# Tuning a minibinder against a MarR family regulator

A phenylalanine stood out on one strand of the target, a DNA-binding transcriptional regulator of the MarR family. With a nearby tyrosine, a leucine and the side of a helix, it formed a greasy patch bordered by polar and positively charged residues. A 93-residue helical minibinder was designed against this site. All structures here were computed rather than measured, so every effect on binding should be read as a prediction.

Target sequence: MNETTVIGSTFEISQRILLMLNTLSDMQLDEHQIAAIDFISIYAADFNILDENLHGYGNYRFSEYPARKTLISNALKQLILCRYVTLAANSSGFTYAITDSGKAFIHKIHNNYAKEYAIAVKAVIGQFEGADFKDMYQEIIRIINLSTKEMTLNE

Starting binder: NDDDEDEEEIQAKKDELAKTASKLIEALQNPKATQKEKIKLAREFFKAKRELSDDESIDELEEEFIAAIQAKMDSGESDLNELQVRLMDIWSN

In silico complex, binder last:
């Protein structure tokens, strides 16, 4: 698997989000929750949730997290344009829901990566009750800070 | 802190914004909703948005959104799903 092309492709990010929303179809997730769940899921071994990172162990794998909001937002817009996702409005902002058309599209996908990603998403939700963004974000920042300190010490 | 009344008022305004947004989103996706109905709901959304923001650019955003509804329906589109993308940008302000 080419780890760098998975990170950079709007199409591949869109497929992961759609897989996530299909896996968690009973939840109302906002953009920040989606970004956090995706990040933890693809690097679940770094968070001690699973045995392996889906996206590997490149030294700079965490440097992209600050830009991930834009990537997730663009992917969600594409999914809406394709009618696979729709908005739900709440007093705190938008949440995103998979449509029947999105579910039909995902059910055609039968590759091992999709299965492993869905497993990772479920494991992340098992670790973070209710997909609480504050808890996930605190853990993401903790892991990023540890990685930064290791890079500084190993210059 | 007498601003507790303001917090309750702000929450009520946020709830109204969410209600108007929900109705507009539903109408944008409904091919049977008329142009007049879509425009009415858009104006209700922007009225609610102005209760939460003093940004004068909101008036321009409203007119651009209404013009987009008109242009798309004049071209024969009855399902304006893509305007949900514009709502994402408008709401983030």
């Amino acid at each position: 698997m080419n780890e760098t092309t998975v990170i950079g492709s709007t199409f591949e990010i869109s497929q992961r989000i759609l897989l996530m929303l299909n896996t968690l179809s009973d939840m109302q997730l906002d953009e920040h929750q989606i970004a956090a769940i995706d990040f933890i899921s693809i690097y679940a071994a770094d968070f001690n949730i699973l045995d392996e990172n889906l996206h590997g162990y490149g030294n700079y794998r965490f440097s992209e997290y600050p830009a991930r909001k834009t990537l997730i937002s663009n992917a969600l817009k594409q999914l809406i344009l394709c009618r696979y996702v729709t908005l739900a409005a709440n007093s705190s902002g938008f949440t995103y829901a998979i449509t029947d058309s999105g579910k039909a599209f995902i059910h055609k996908i039968h590759n091992n990566y999709a299965k492993e990603y869905a497993i990772a998403v479920k494991a992340v939700i098992g670790q973070f009750e209710g997909a609480d963004f504050k808890d996930m974000y605190q853990e993401i920042i903790r892991i990023i800070n540890l990685s930064t300190k290791e890079m500084t010490l190993n210059e | 802190n007498d601003d507790d009344e303001d917090e309750e008022e702000i929450q009520a305004k946020k709830d109204e914004l969410a209600k108007t947004a929900s109705k507009l989103i539903e109408a944008l996706q409904n091919p049977k909703a008329t142009q007049k109905e879509k425009i009415k709901l858009a104006r209700e959304f922007f009225k609610a948005k102005r209760e939460l923001s003093d940004d004068e650019s909101i008036d321009e955003l409203e007119e651009e959104f209404i013009a987009a509804i008109q242009a798309k329906m004049d071209s024969g589109e009855s399902d304006l799903n893509e305007l949900q993308v514009r709502l994402m940008d408008i709401w983030s302000n």

The binder met the target mainly through two helices. Its first helix followed a target strand, with Gln29 hydrogen-bonded to target Thr86, Ile25 against Leu87, Ala18 against Asn90, and Gln11 and Lys14 at the loop residue Ser91. Its fourth helix placed Met88 among target Lys77, Leu87, Phe94 and Tyr96. At the edges, binder Asp79 and Asp89 formed salt bridges with target Arg83 and Lys77, respectively.

Each mutant was made from, and compared with, the best design up to that point, called the parent. All substitutions were in the binder.

## 1. Gln11Ala and Met88Phe

The mutant carrying Gln11Ala and Met88Phe scored below the parent. Alanine could not replace the hydrogen bond from Gln11 to target Ser91. Phe88 still lay against target Lys77 and Tyr96, but lacked methionine's contacts with Leu87 and Phe94. Either change could have been responsible, and neither was kept.

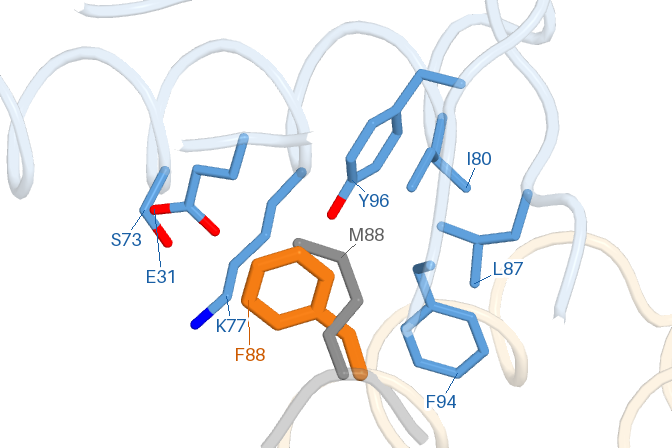
Met88Phe near target Lys77, Leu87, Phe94 and Tyr96, with the old side chain in gray, the new one in orange and target residues in blue. Here and below, any dashes link polar atoms that lie close in one sampled model; the text follows the consensus of the predictions, so the two can differ.

## 2. Ser22Phe and Asp79Gln

Together, Ser22Phe and Asp79Gln were predicted to be very harmful. No reliable bound structure emerged, so only the old contacts offered clues. Ser22, in the first helix, had just grazed target Ala89, and a phenyl ring may have been too large there. Neutral glutamine could not reproduce the salt bridge from the loop residue Asp79 to target Arg83. The two effects could not be separated, and the parent stayed.

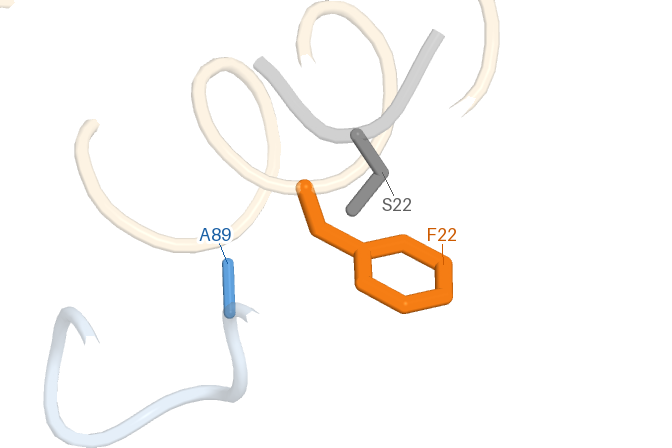
Ser22Phe beside target Ala89.

## 3. Ile25Ala and Met88Gln

Combining Ile25Ala with Met88Gln gave a large predicted loss. This mutant also could not be placed on the target with confidence. Both original side chains had touched target Leu87. Alanine removed most of one, while glutamine replaced the other with a polar amide, which is costly to bury without hydrogen-bond partners. The pair probably eroded the hydrophobic center of the interface, and it was discarded.

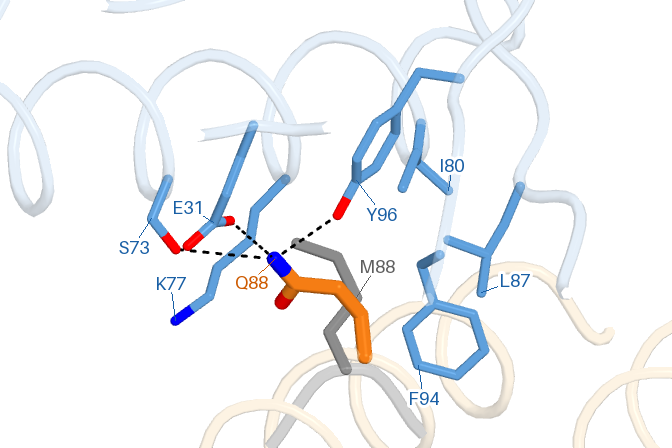
Met88Gln amid target Lys77, Ile80, Leu87, Phe94 and Tyr96.

## 4. Met88Phe

With Met88Phe alone, the modelled interaction got weaker. The ring touched only target Lys77, giving up Leu87, Phe94 and Tyr96. A flat, rigid group apparently could not follow a surface that flexible methionine had fitted. This substitution was therefore enough to cause a predicted loss, which left the effect of Gln11Ala in the first mutant unresolved. Methionine was retained.

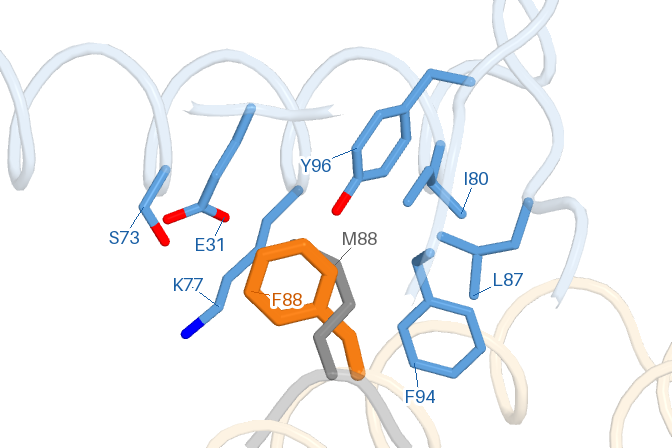
Met88Phe with target Lys77, Leu87, Phe94 and Tyr96 around it.

## 5. Asn81Ser

Asn81Ser was predicted to be helpful. In the fourth helix, Asn81 had hydrogen-bonded to the backbone of target Ile80 and leaned on Arg83. Serine instead nestled against target Ile80 and Leu81. Elsewhere, binder Met88 reached Ile80, Ile25 reached Phe94 and Ala18 reached Ser91, although the bond from Gln11 to Ser91 disappeared.

The smaller side chain may have let the binder settle more snugly, with better packing outweighing the lost hydrogen bonds. This mutant became the parent.

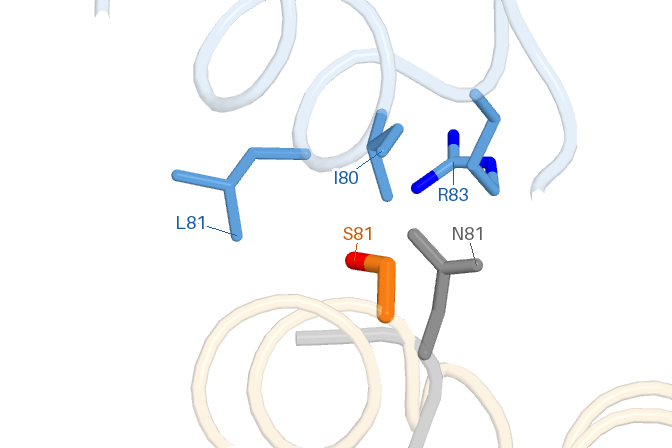
Asn81Ser next to target Ile80, Leu81 and Arg83.

## 6. Met88Trp

Met88Trp was expected to reduce affinity sharply. The indole ring kept most of methionine's neighbors and extended to Ser73 and Leu76 on the target helix. However, it lost target Leu87, and binder Ser81 came away from target Leu81. The bulky ring probably disturbed the seating of the fourth helix, a reminder that touching more residues need not mean fitting better. The parent was unchanged.

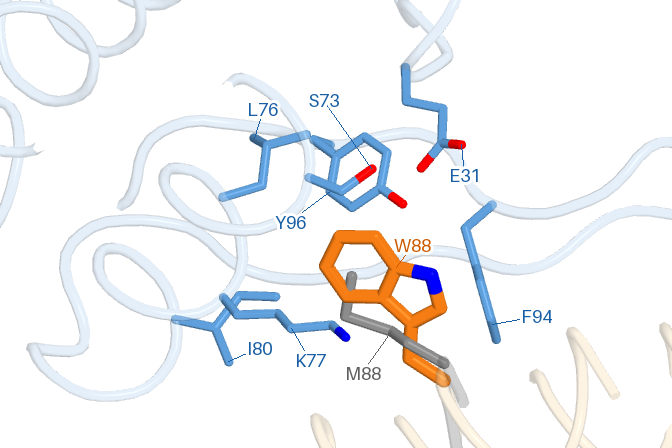
Met88Trp among target Ser73, Leu76, Lys77, Ile80, Phe94 and Tyr96.

## 7. Asp15Arg and Ile25Val

The pair Asp15Arg and Ile25Val was predicted to be harmless, though no improvement. Asp15 had only brushed target Ser91, and arginine found no lasting partner, so this charge reversal had little to disrupt. Valine, one carbon smaller than isoleucine, held on to target Leu87 but fell short of Phe94. That suggested Leu87 was the more important partner for position 25. Neither substitution was carried forward.

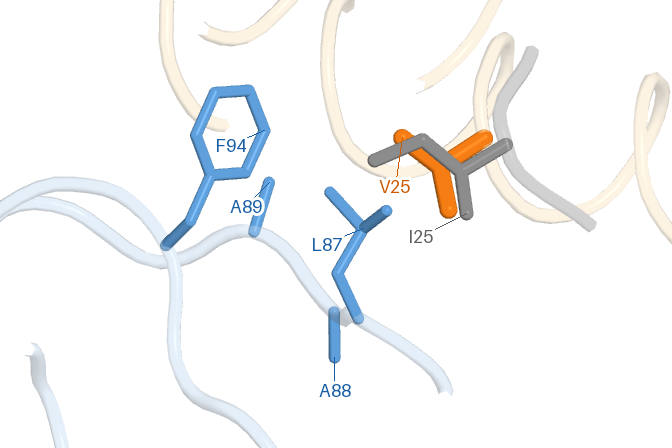
Ile25Val facing target Leu87, Ala88, Ala89 and Phe94.

## 8. Met88Leu

A predicted loss followed Met88Leu. Leucine stayed in touch with target Lys77 and Phe94 but lost Ile80, Leu87 and Tyr96, while binder Ala18 parted from target Ser91. Leucine is hydrophobic and close to methionine in volume, but it is branched and has less reach. Shape therefore seemed to matter here as well as greasiness, and Met88 remained.

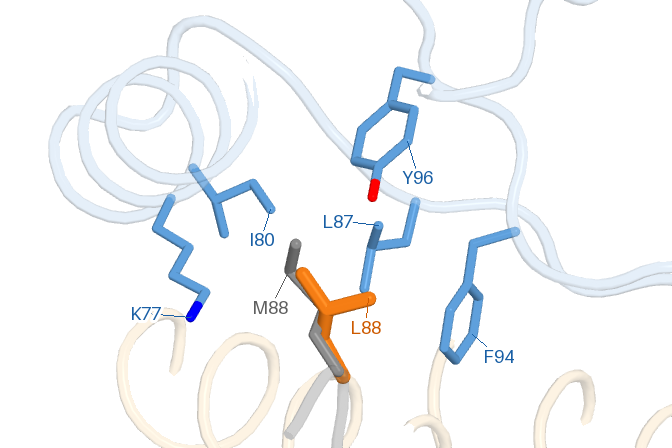
Met88Leu surrounded by target Lys77, Ile80, Leu87, Phe94 and Tyr96.

## 9. Ala18Asp and Gln29His

With Ala18Asp and Gln29His, the modelled interaction got much weaker. Ala18 had rested on target Asn90 and Ser91, whereas aspartate sat farther along, at Ser92 and Gly93. His29 preserved a hydrogen bond to the backbone of target Leu87 but lost glutamine's bond to Thr86.

The binder also shifted. Its Ala21, Ser22 and Ile25 found new partners in target Phe94, Asn90 and Ala89, while Met88 left Phe94 and Trp91 left Gly93. A charge at the closely packed position 18 may have forced the move, but histidine could also have contributed. Both were dropped.

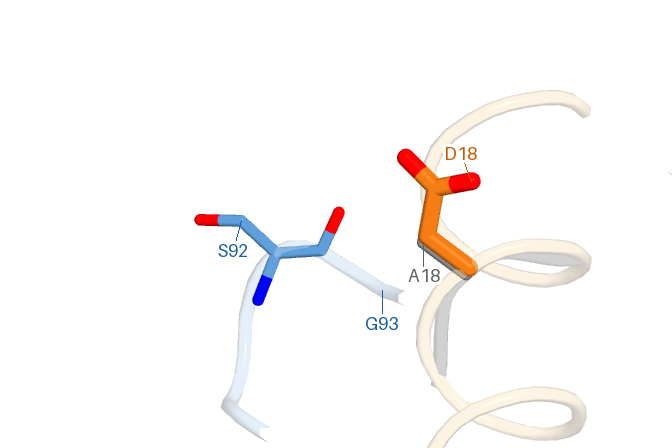
Ala18Asp near target Ser92 and Gly93, with the old binder laid onto the new pose.

## 10. Leu61Tyr and Trp91Pro

The mutant with Leu61Tyr and Trp91Pro scored above the parent. Position 61, in the third helix, made no stable target contact before or after. Trp91, in the binder's tail, had lain against target Gly93 and Phe94, and proline gave up both. Meanwhile, binder Ile25 gained contact with target Ala88, and Gln84 with target Leu87.

These contacts did not readily explain the result. Removing the large ring might have eased the binder's approach, or tyrosine might have acted through the fold. Both substitutions entered the new parent.

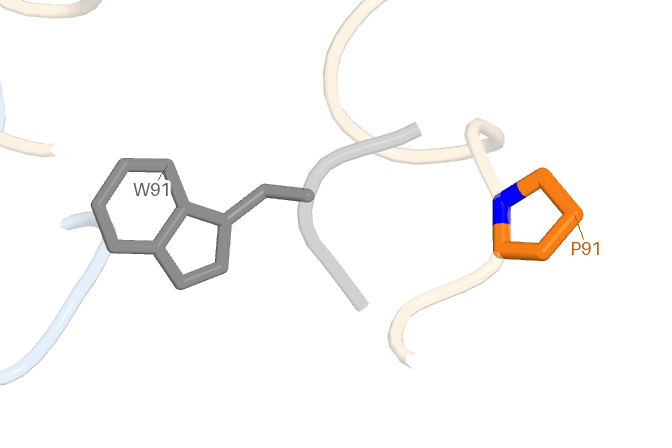
Trp91Pro, with the old binder laid onto the new pose and no target residue close enough to be drawn.

## 11. Asp15Glu and Ser22Asn

Asp15Glu with Ser22Asn was expected to enhance affinity. Glu15, like aspartate, merely skimmed target Ser91. Asn22, however, lay against target Ala89 and hydrogen-bonded to its backbone, which suited a short amide facing a strand. Binder Ala18 also reached Ala89, and Gln11 and Lys14 engaged Ser91. In exchange, binder Ile25 left target Phe94, Ser81 left Ile80, and Gln29 lost its bond to the Leu87 backbone.

Asn22 offered the likelier explanation, although it was not tested alone. The double mutant became the parent.

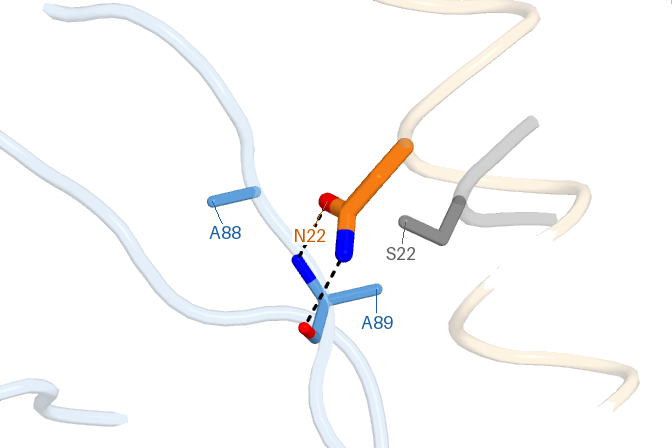
Ser22Asn alongside target Ala88 and Ala89.

## 12. Met88Trp

In this newer parent, Met88Trp was predicted to be harmful, though less severely than before. Tryptophan kept target Lys77 and Tyr96 and added Ser73 and Phe94, but again lost Leu87. Binder Leu87 also separated from target Leu87, and binder Ile25 from target Ala88. The ring seemed to gain its extra reach at the expense of packing along the strand, so methionine stayed.

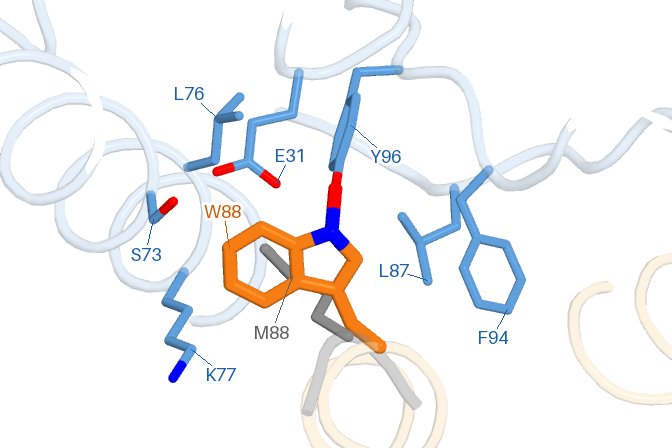
Met88Trp near target Ser73, Lys77, Leu87, Phe94 and Tyr96.

## 13. Ala48Ser

Ala48Ser left the predicted affinity essentially unchanged. This position in the second helix had no persistent target contact with either side chain, so the added hydroxyl had nothing on the target to bond with. It was not adopted.

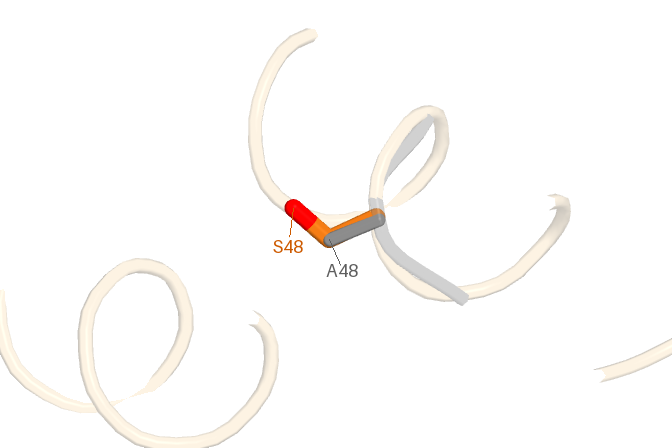
Ala48Ser, with no target residue near enough to be shown.

## 14. Lys49Leu

The Lys49Leu mutant scored level with the parent. Also in the second helix, neither lysine nor leucine engaged the target. Trading a charge for a hydrophobic group away from the interface apparently mattered little to the modelled binding, and Lys49 was kept.

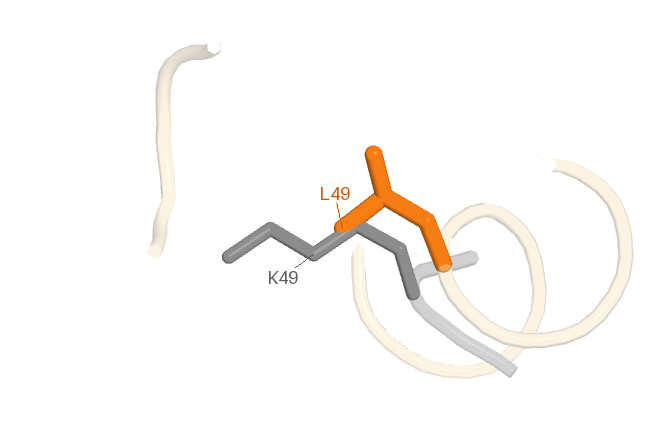
Lys49Leu, too far from the target for any of its residues to be drawn.

## 15. Ala18Phe and Glu56Gln

Pairing Ala18Phe with Glu56Gln produced a predicted loss. Phe18 kept alanine's contacts with target Ala89 and Asn90 and added Ser91. However, binder Gln11 and Lys14 both lost Ser91, and Ile25 lost target Ala88. Position 56, in the third helix, stayed clear of the target. The likelier cause was therefore the ring propping the first helix away from the strand, though this was not isolated. The parent remained.

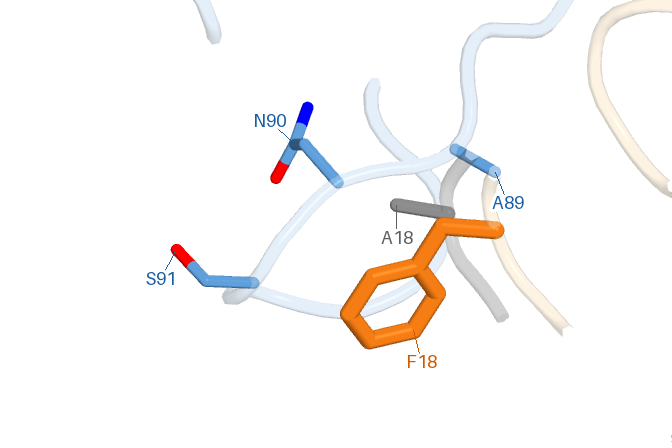
Ala18Phe against target Ala89, Asn90 and Ser91.

## 16. Gln29Lys and Phe65Val

Gln29Lys and Phe65Val together were predicted to be harmless, with no clear benefit. Lysine, another long, flexible hydrogen-bond donor, maintained the bond to target Thr86. Position 65, in the third helix, had no lasting target contact either way. Binder Ile25 regained target Phe94, but the mutant was not adopted.

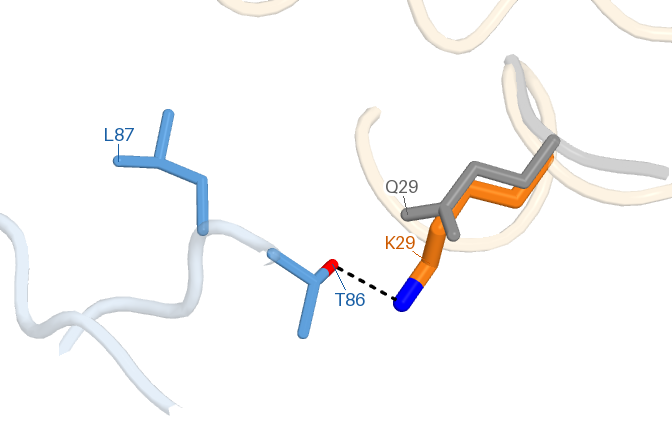
Gln29Lys beside target Thr86 and Leu87.

## The final design

The best design was mutant 11, which carried Asp15Glu, Ser22Asn, Leu61Tyr, Asn81Ser and Trp91Pro. It scored far above the starting binder, and its interface was predicted with confidence.

Final binder: NDDDEDEEEIQAKKEELAKTANKLIEALQNPKATQKEKIKLAREFFKAKRELSDDESIDEYEEEFIAAIQAKMDSGESDLSELQVRLMDIPSN

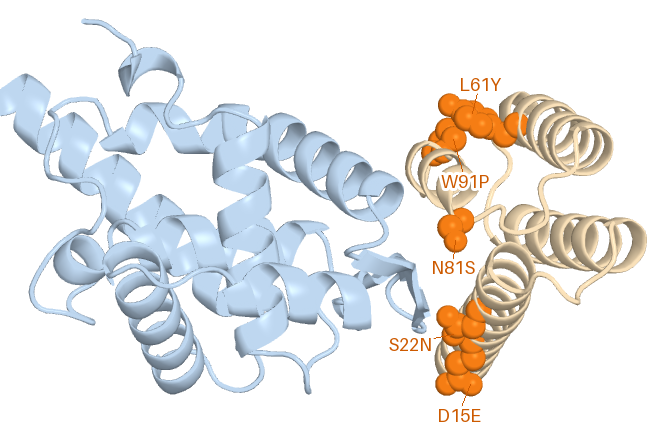
The whole final complex, with the target in pale blue, the binder in pale orange and side chains that differ from the start as orange spheres.

## What the target wanted from a binder

The predictions favored a closely fitted hydrophobic center. Binder Met88, against target Lys77, Leu87 and Tyr96, gave the clearest lesson: its slender, flexible side chain outperformed phenylalanine, tryptophan and leucine. Around it, binder Ile25, Val85 and Leu87 covered the target's nonpolar surface, including Ile80, Leu81, Leu87 and Phe94. Position 25 appeared to need a medium-sized aliphatic group, with valine tolerated.

Along the strand, the models favored hydrogen-bonding side chains: Asn22 for the backbone of target Ala89, glutamine or lysine at position 29 for Thr86, and Gln84 for Thr86 and the Leu87 backbone. Small residues suited positions 18 and 81, although only Ser81 was tested alone. Binder Asp79 and Asp89 matched the charges of target Arg83 and Lys77, while Gln11 and Lys14 met Ser91, but their individual value was not established.

The predictions argued most firmly against rings or branching at position 88. Evidence from paired substitutions also cautioned against bulk or negative charge at 18, a large ring at 22, loss of the charge at 79, and stripping hydrophobic character from 25 and 88 together. Overall, they favored side chains that let both helices sit close to the target over larger ones that simply reached more of it.